# Substitutions in a minibinder against an Endozoicomonas oxidoreductase

The target was an oxidoreductase from Endozoicomonas, or possibly one domain of it: MQLDTITLPDDLLWINEFDWNPVEQSTERTLTGALLVQEQSLKFGRPIELSGGAEAGWVSRSTVVNLLALSQIANKVMTLTLPDLRTYSVIFDRQSGKPVEAQQVIPFAYPDDDHHYSLTIRLLTVATA

The starting minibinder was: MSEKEKERIRKDIENFVKRFEKAESEKEQYAIMYEYAKYALPLSDEEFEFFMDAHDEEMKKAEERKKARQ

Here is the predicted structure of the unmutated complex.
């Protein structure tokens, strides 16, 4: 899996893949109390939350820092390539939570010098530039 | 960590965020990203956890600045 130039583990899962409703509905009431309903099909702005939970999708500190740095660039359109080769043009989602969350995973003292982090990345789909 | 060390990290991150905001090219953006990594990778585990928290706080401030301009 790849986000722009950053390689991500393939066991980082798209946990909200089936939660998206592509038909947006708005409702309002008129001055007489009638209900107005509008629906539109959404092509973009689909949320993509990538997470491995506590036990999968572990990354190095280097990967965490690269994601944090990338997240500081406003309105940067990136390419997400999933393990099944689906591709999306995306930006970081800053509205549903933090765009990048990482927690150090040290369940045991190991002689390994790699720092392992569990990871959550929040993205939104956009039109291809 | 002392409050002096925490304040140093907050100030350094604030400066990085401002440099990212001013960057006009991908070349400048990647150069700043490289410097950000050089800053953060050698931190102790305690310093790095604080760095991540301070990064989040600074990103919230940056978002509030954008809303205030609207």
């Amino acid at each position: 899996m790849q986000l722009d130039t950053i390689t991500l583990p393939d066991d980082l899962l798209w946990i909200n893949e089936f939660d998206w409703n592509p038909v947006e509905q708005s409702t309002e009431r008129t001055l007489t109390g009638a209900l107005l309903v509008q629906e539109q099909s959404l092509k973009f702005g689909r949320p993509i939350e990538l997470s491995g939970g506590a036990e999968a999708g572990w990354v190095s500190r280097s990967t965490v820092v690269n994601l944090l740095a990338l997240s500081q660039i406003a309105n940067k359109v990136m390419t997400l390539t999933l393990p099944d080769l689906r591709t999306y043009s995306v930006i970081f989602d800053r509205q549903s939570g933090k765009p990048v969350e990482a927690q150090q995973v040290i369940p045991f003292a190991y002689p390994d010098d790699d720092h392992h982090y569990s990871l959550t990345i929040r993205l939104l789909t956009v039109a291809t530039a | 960590m002392s409050e002096k060390e925490k304040e140093r990290i907050r100030k350094d991150i604030e400066n990085f965020v401002k440099r990212f905001e001013k960057a006009e090219s991908e070349k400048e953006q990647y150069a700043i990203m490289y410097e950000y990594a050089k800053y953060a990778l050698p931190l102790s585990d305690e310093e790095f956890e604080f760095f991540m928290d301070a990064h989040d706080e600074e990103m919230k401030k940056a978002e509030e600045r954008k809303k205030a301009r609207q």

Every effect reported here rested on how a structure prediction model rated the interface, so structures and outcomes alike were computed, not measured.

## F20I and F48P

Our first mutant, F20I with F48P, was predicted to be strongly deleterious. In the starting design, our initial template, binder Phe20 on helix 1 lay against target Ala69, Gln72 and Ile73. Binder Phe48 on helix 3 nestled among target Arg61, Val64, Val65 and Tyr117. The mutant could not be placed reliably on the target. It had lost both aromatic rings, and proline may also have disrupted helix 3.

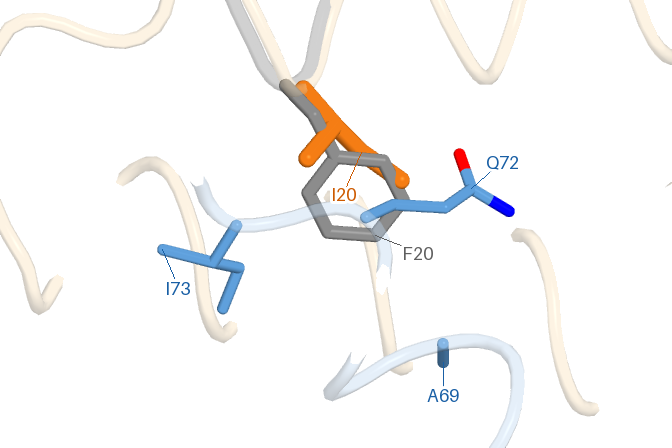
F20I overlaid on the template's pose near target Ala69, Gln72 and Ile73, with the old side chain gray, the new one orange and target residues blue. Only one of the repeated predictions is pictured each time, with dashes for its possible hydrogen bonds; the discussion ignores those that don't recur across predictions.

## Y36E and F48D

Pairing Y36E with F48D also had a strongly deleterious predicted effect. Binder Tyr36, on helix 2, had covered target Leu68, Ala69 and Gln72, hydrogen bonding to the last. No trustworthy complex emerged, plausibly because carboxylates are costly to bury against largely nonpolar surfaces.

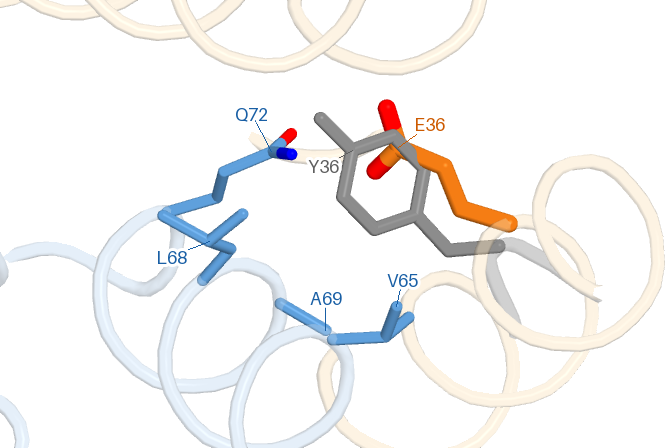
Y36E overlaid on the template's pose, with target Val65, Leu68, Ala69 and Gln72.

## F48I and H55T

For F48I with H55T, the prediction was strongly deleterious. Binder His55, on helix 3, had touched target Leu68 and hydrogen bonded to Ser71 and Gln72. The mutant's placement was uncertain. Isoleucine kept binder position 48 hydrophobic, but both new side chains were smaller and beta-branched, and perhaps could not reach as the rings had.

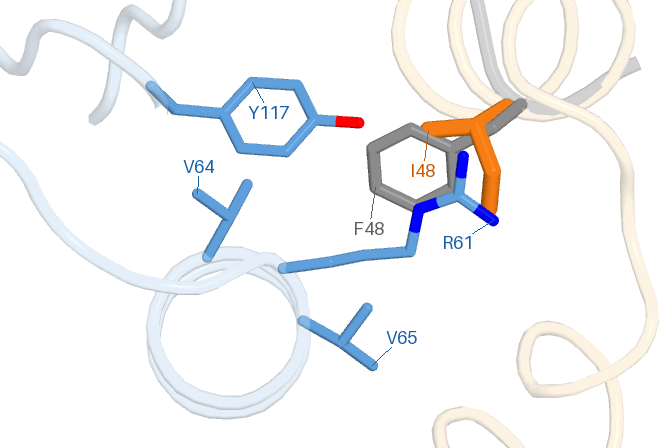
F48I overlaid on the template's pose, with target Arg61, Val64, Val65 and Tyr117.

## L41D and E49T

Next came L41D with E49T, which was predicted to be deleterious. Binder Leu41, on helix 2, had leaned on target Arg61 and Ser62. Aspartate kept the backbone hydrogen bond to Arg61 but lost that packing, and formed no salt bridge in return. On helix 3, binder Glu49 had only grazed target Gln104, and threonine found no lasting partner.

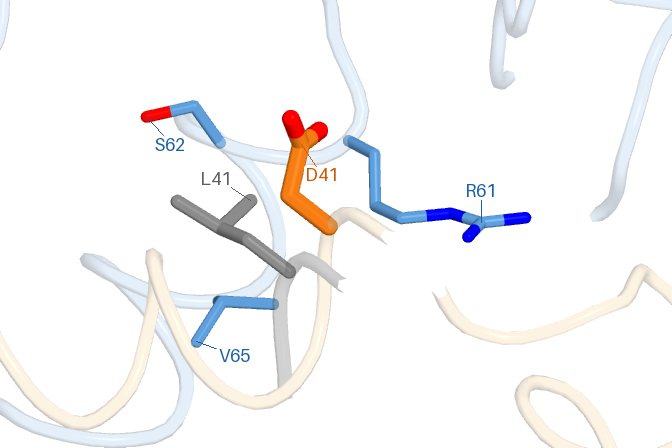
L41D beside target Arg61, Ser62 and Val65.

## M33G and D45Q

The combination of M33G and D45Q was computed to be deleterious. Binder Met33, on helix 2, had rested on target Ala69, Leu70 and Ile73, whereas glycine scarcely reached Ala69. Binder Asp45, on helix 3, had made a salt bridge to target Arg61 and a hydrogen bond to His115; glutamine turned to target Gln104 instead. Losing either the nonpolar bulk or the charge pair could have been responsible.

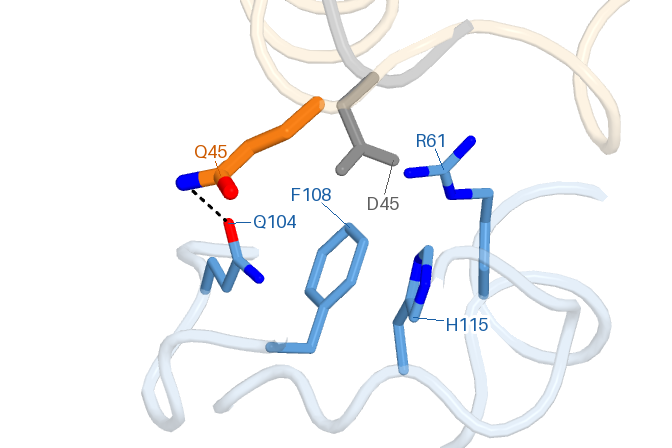
D45Q beside target Arg61, Gln104, Phe108 and His115.

## D56Y and E63D

Together, D56Y and E63D on helix 3 were predicted to be beneficial. Binder Asp56 had formed a salt bridge with target Lys98. Tyrosine gave that up but still lay along Lys98, reached target Leu68 and hydrogen bonded to the backbone of target Val100. A ring with a polar tip may have suited this mixed surface. Binder Glu63 had brushed target Arg94, while Asp63 had no stable contact in this model. This mutant became the template.

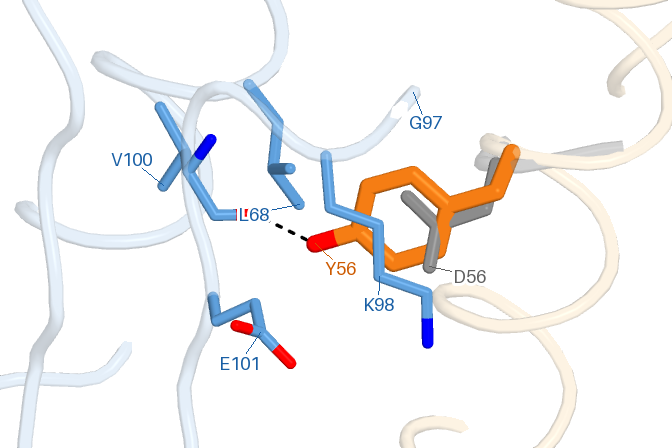
D56Y among target Leu68, Gly97, Lys98 and Val100.

## M1P and K66R

Adding M1P and K66R was also predicted to be beneficial. Neither methionine nor proline at the binder's amino terminus engaged the target consistently. Near the end of helix 3, binder Lys66 had only skimmed target Ala74, and arginine settled against it. The broad guanidinium group may have offered more packing surface, although its effect could not be separated from the proline's. Both substitutions were carried forward.

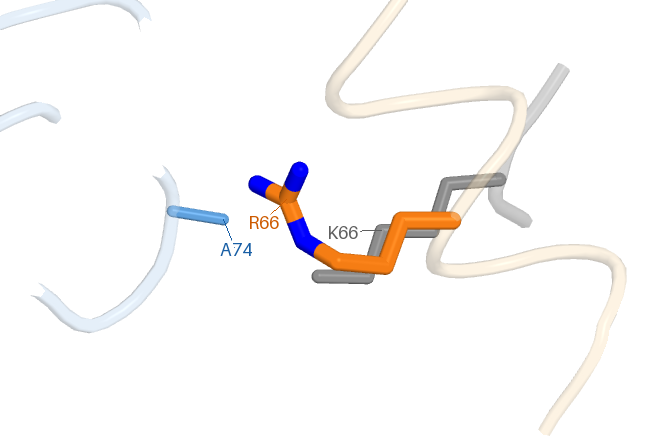
K66R beside target Ala74.

## D45H and E49L

With D45H and E49L, the predicted effect was deleterious. In this template, binder Asp45 paired with target Arg61 and hydrogen bonded to Gln104. Histidine retained a bond to Gln104 but lost the salt bridge, much as glutamine had, which suggested that the negative charge mattered. Leucine at binder position 49 lost the glutamate's faint contacts with target Gln104 and Tyr117.

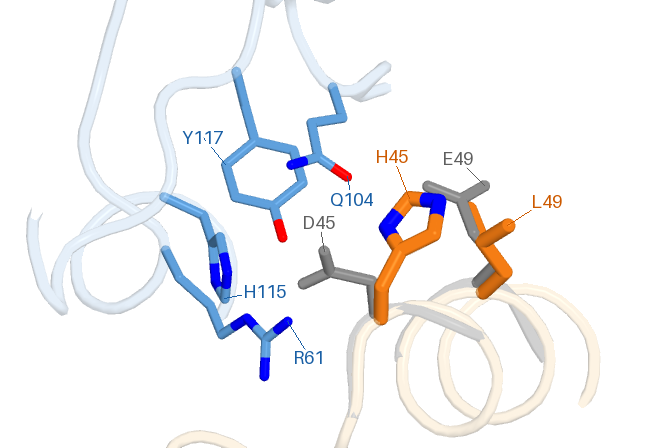
D45H and E49L with target Arg61, Gln104, His115 and Tyr117.

## H55D and E64A

The mutant carrying H55D and E64A was predicted to be beneficial. Binder Asp55 lost the histidine's hydrogen bonds to target Ser71 and the Leu68 backbone, but stayed against Leu68 and held Gln72 through side-chain and backbone hydrogen bonds. Binder position 64 had no regular target partner before or after.

Nearby, binder Asp53 gained a salt bridge to target Lys98, and binder Met59 gained packing against target Ser71 and Arg94. Perhaps the shorter residue 55 let helix 3 settle differently, or alanine stabilized that helix. Both substitutions joined the template.

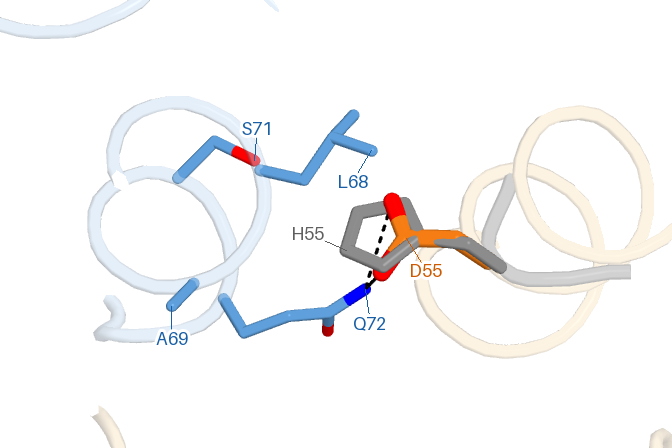
H55D beside target Leu68, Ala69, Ser71 and Gln72.

## Y36M and L41W

Y36M with L41W came out as deleterious in the prediction. Binder Tyr36 by now rested only on target Ala69; methionine kept that contact and added target Val65. Tryptophan at binder position 41 preserved the backbone hydrogen bond to target Arg61 but lost the packing against Arg61 and Ser62. Aspartate had done the same, hinting that leucine's particular shape fitted here.

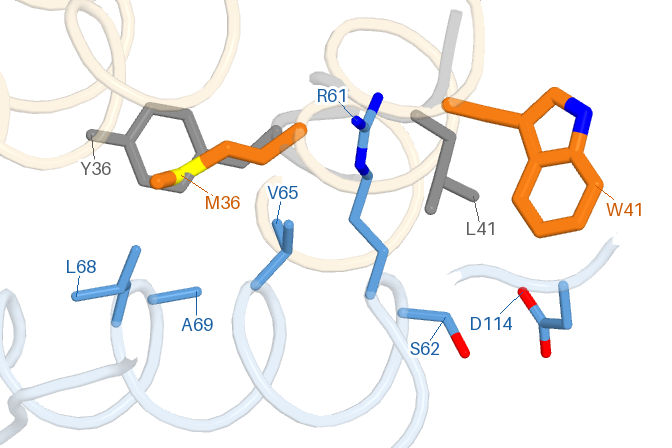
Y36M and L41W with target Arg61, Ser62, Val65 and Ala69.

## F48E and Y56A

A strongly deleterious effect was predicted for F48E with Y56A. Binder Phe48 had still occupied the patch around target Val64 and Val65, while binder Tyr56 had come to lie along the target loop of Gly97, Lys98 and Pro99. The mutant gave no dependable arrangement. A charge facing the valines and a mere methyl group facing the loop were both plausible causes.

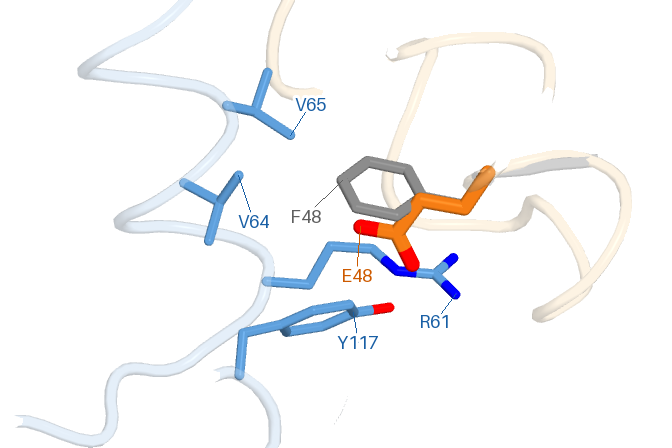
F48E overlaid on the template's pose, with target Arg61, Val64, Val65 and Tyr117.

## Q29D and Y36H

On helix 2, Q29D and Y36H were together predicted to be strongly deleterious. Binder Gln29 had pressed against target Ile73, which the shorter, charged aspartate hardly reached. Binder His36 still touched target Ala69, but binder Phe20 lost its contact with that residue, and binder Met59 left target Ser71. The packing may have loosened more widely, though these modest changes did not fully explain so large an effect.

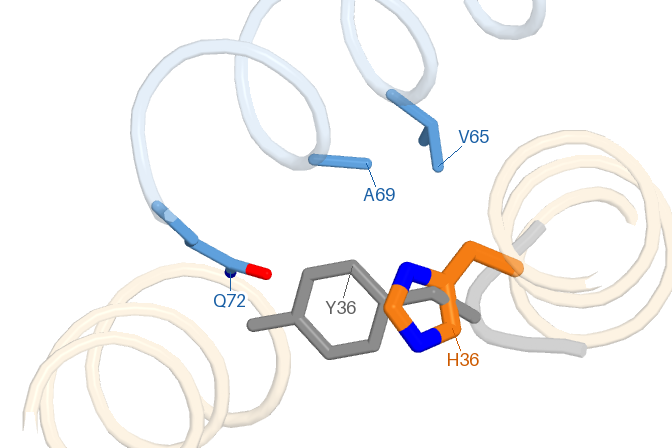
Y36H beside target Val65, Ala69 and Gln72.

## E26A and L43S

The prediction for E26A with L43S was strongly deleterious. Binder Glu26, on helix 2, had formed a salt bridge with target Lys76, which alanine could not replace. In the loop after that helix, binder Ser43 kept the leucine's backbone hydrogen bond to target Arg61. The missing charge pair was the visible loss, but leucine might also have supported the binder's own fold.

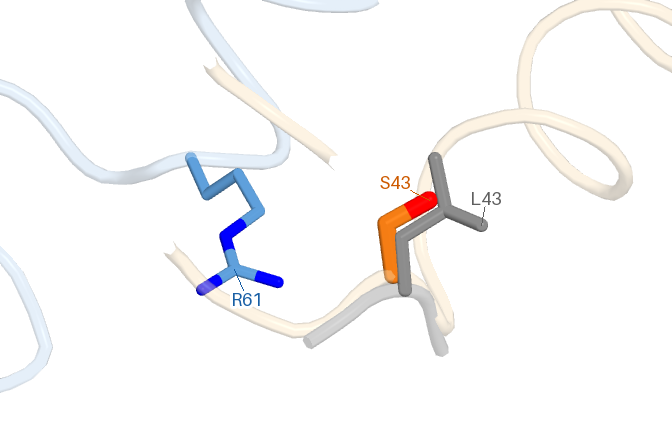
L43S beside target Arg61.

## F20G and F48L

Combining F20G and F48L was predicted to be strongly deleterious. Glycine removed the binder side chain that had covered target Ala69, Gln72 and Ile73, and may have destabilized helix 1. Leucine offered a smaller, nonaromatic group to the patch around target Val64 and Val65. No reliable complex was found, and whether leucine alone would have been tolerated remained open.

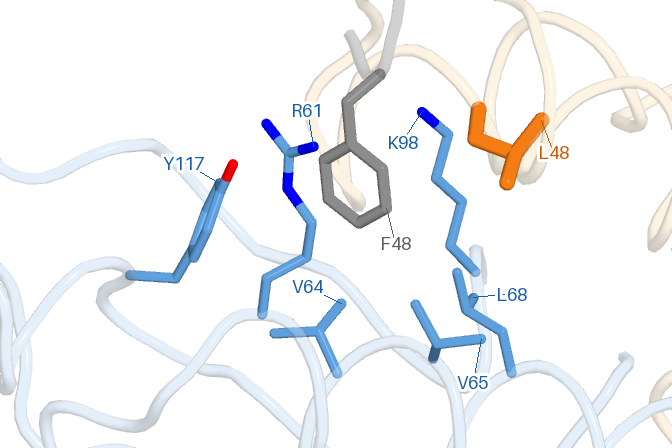
F48L overlaid on the template's pose, with target Arg61, Val64, Val65 and Tyr117.

## V17E and Y56R

V17E with Y56R was likewise computed to be strongly deleterious. Binder Val17, on helix 1, had touched target Gln72, and binder Tyr56 had lined the loop around target Lys98. With the mutant's position unresolved, we could only infer that glutamate disturbed local packing, or that arginine was repelled by that lysine.

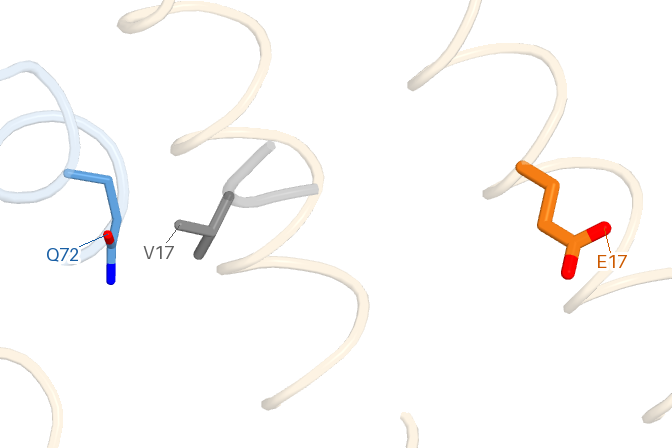
V17E overlaid on the template's pose, with target Gln72.

## E26V and D63Y

For E26V with D63Y, the predicted effect was strongly deleterious. Binder Glu26 had paired with target Lys76, and binder Asp63 had by this stage formed a salt bridge with target Arg94. The mutant removed both acids and could not be positioned with confidence, consistent with a role for either charge pair or both.

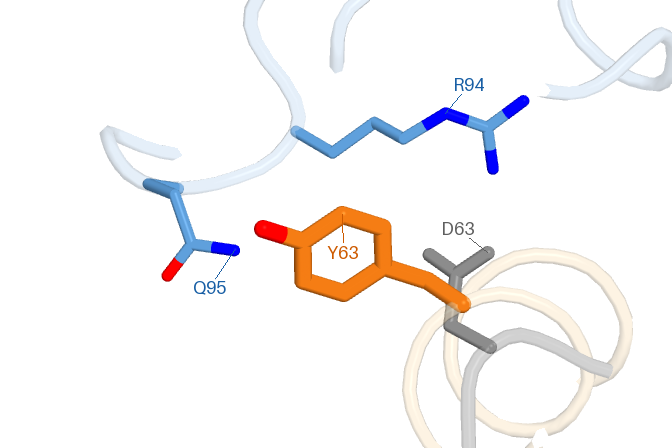
D63Y overlaid on the template's pose, with target Arg94 and Gln95.

## The design with M1P, H55D, D56Y, E63D, E64A and K66R

The best design overall was: PSEKEKERIRKDIENFVKRFEKAESEKEQYAIMYEYAKYALPLSDEEFEFFMDADYEEMKKADARRKARQ

Relative to the start, its substitutions were together predicted to be strongly beneficial, and its interface was modelled with confidence.

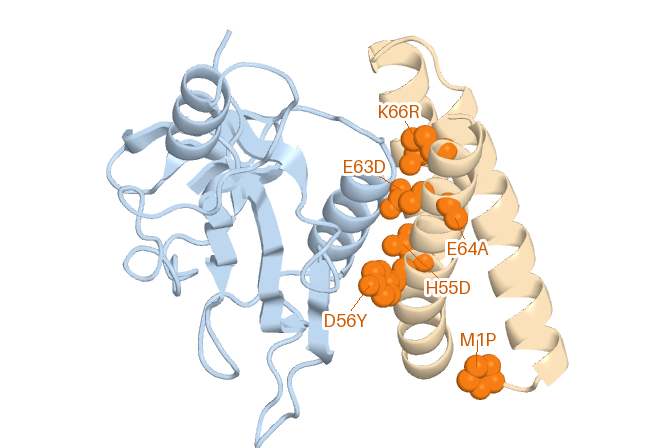
The whole final complex, with the target pale blue, the binder pale orange and side chains that differ from the start as orange spheres.

So what did this target want from a binder? Since substitutions came in pairs, each preference was an inference. At the center, the predictions favored nonpolar cover for the target's helical surface. Binder Phe48 met target Val64, Val65 and Tyr117, and binder Leu41 met target Arg61 and Ser62. Binder Phe20, Met33 and Tyr36 gathered around target Ala69, with binder Val17 and Gln29 reaching target Gln72 and Ile73, respectively.

Around that center, they favored acids facing the target's basic residues: binder Glu26, Asp45, Asp53 and Asp63 opposite target Lys76, Arg61, Lys98 and Arg94, in that order. Along helix 3, they also favored a short hydrogen-bonding aspartate at 55 for target Gln72, a tyrosine at 56 for the loop around target Lys98, and possibly an arginine at 66 for target Ala74.

The predictions disfavored mutants that removed the acid at binder position 26 or 45, trimmed the side chain at 20, 29, 33 or 43, exchanged Leu41 or either interface tyrosine, or put charge into the nonpolar contacts. The most consistent warning concerned binder Phe48: every mutant that replaced it, whatever the accompanying substitution, was left without a reliable predicted complex.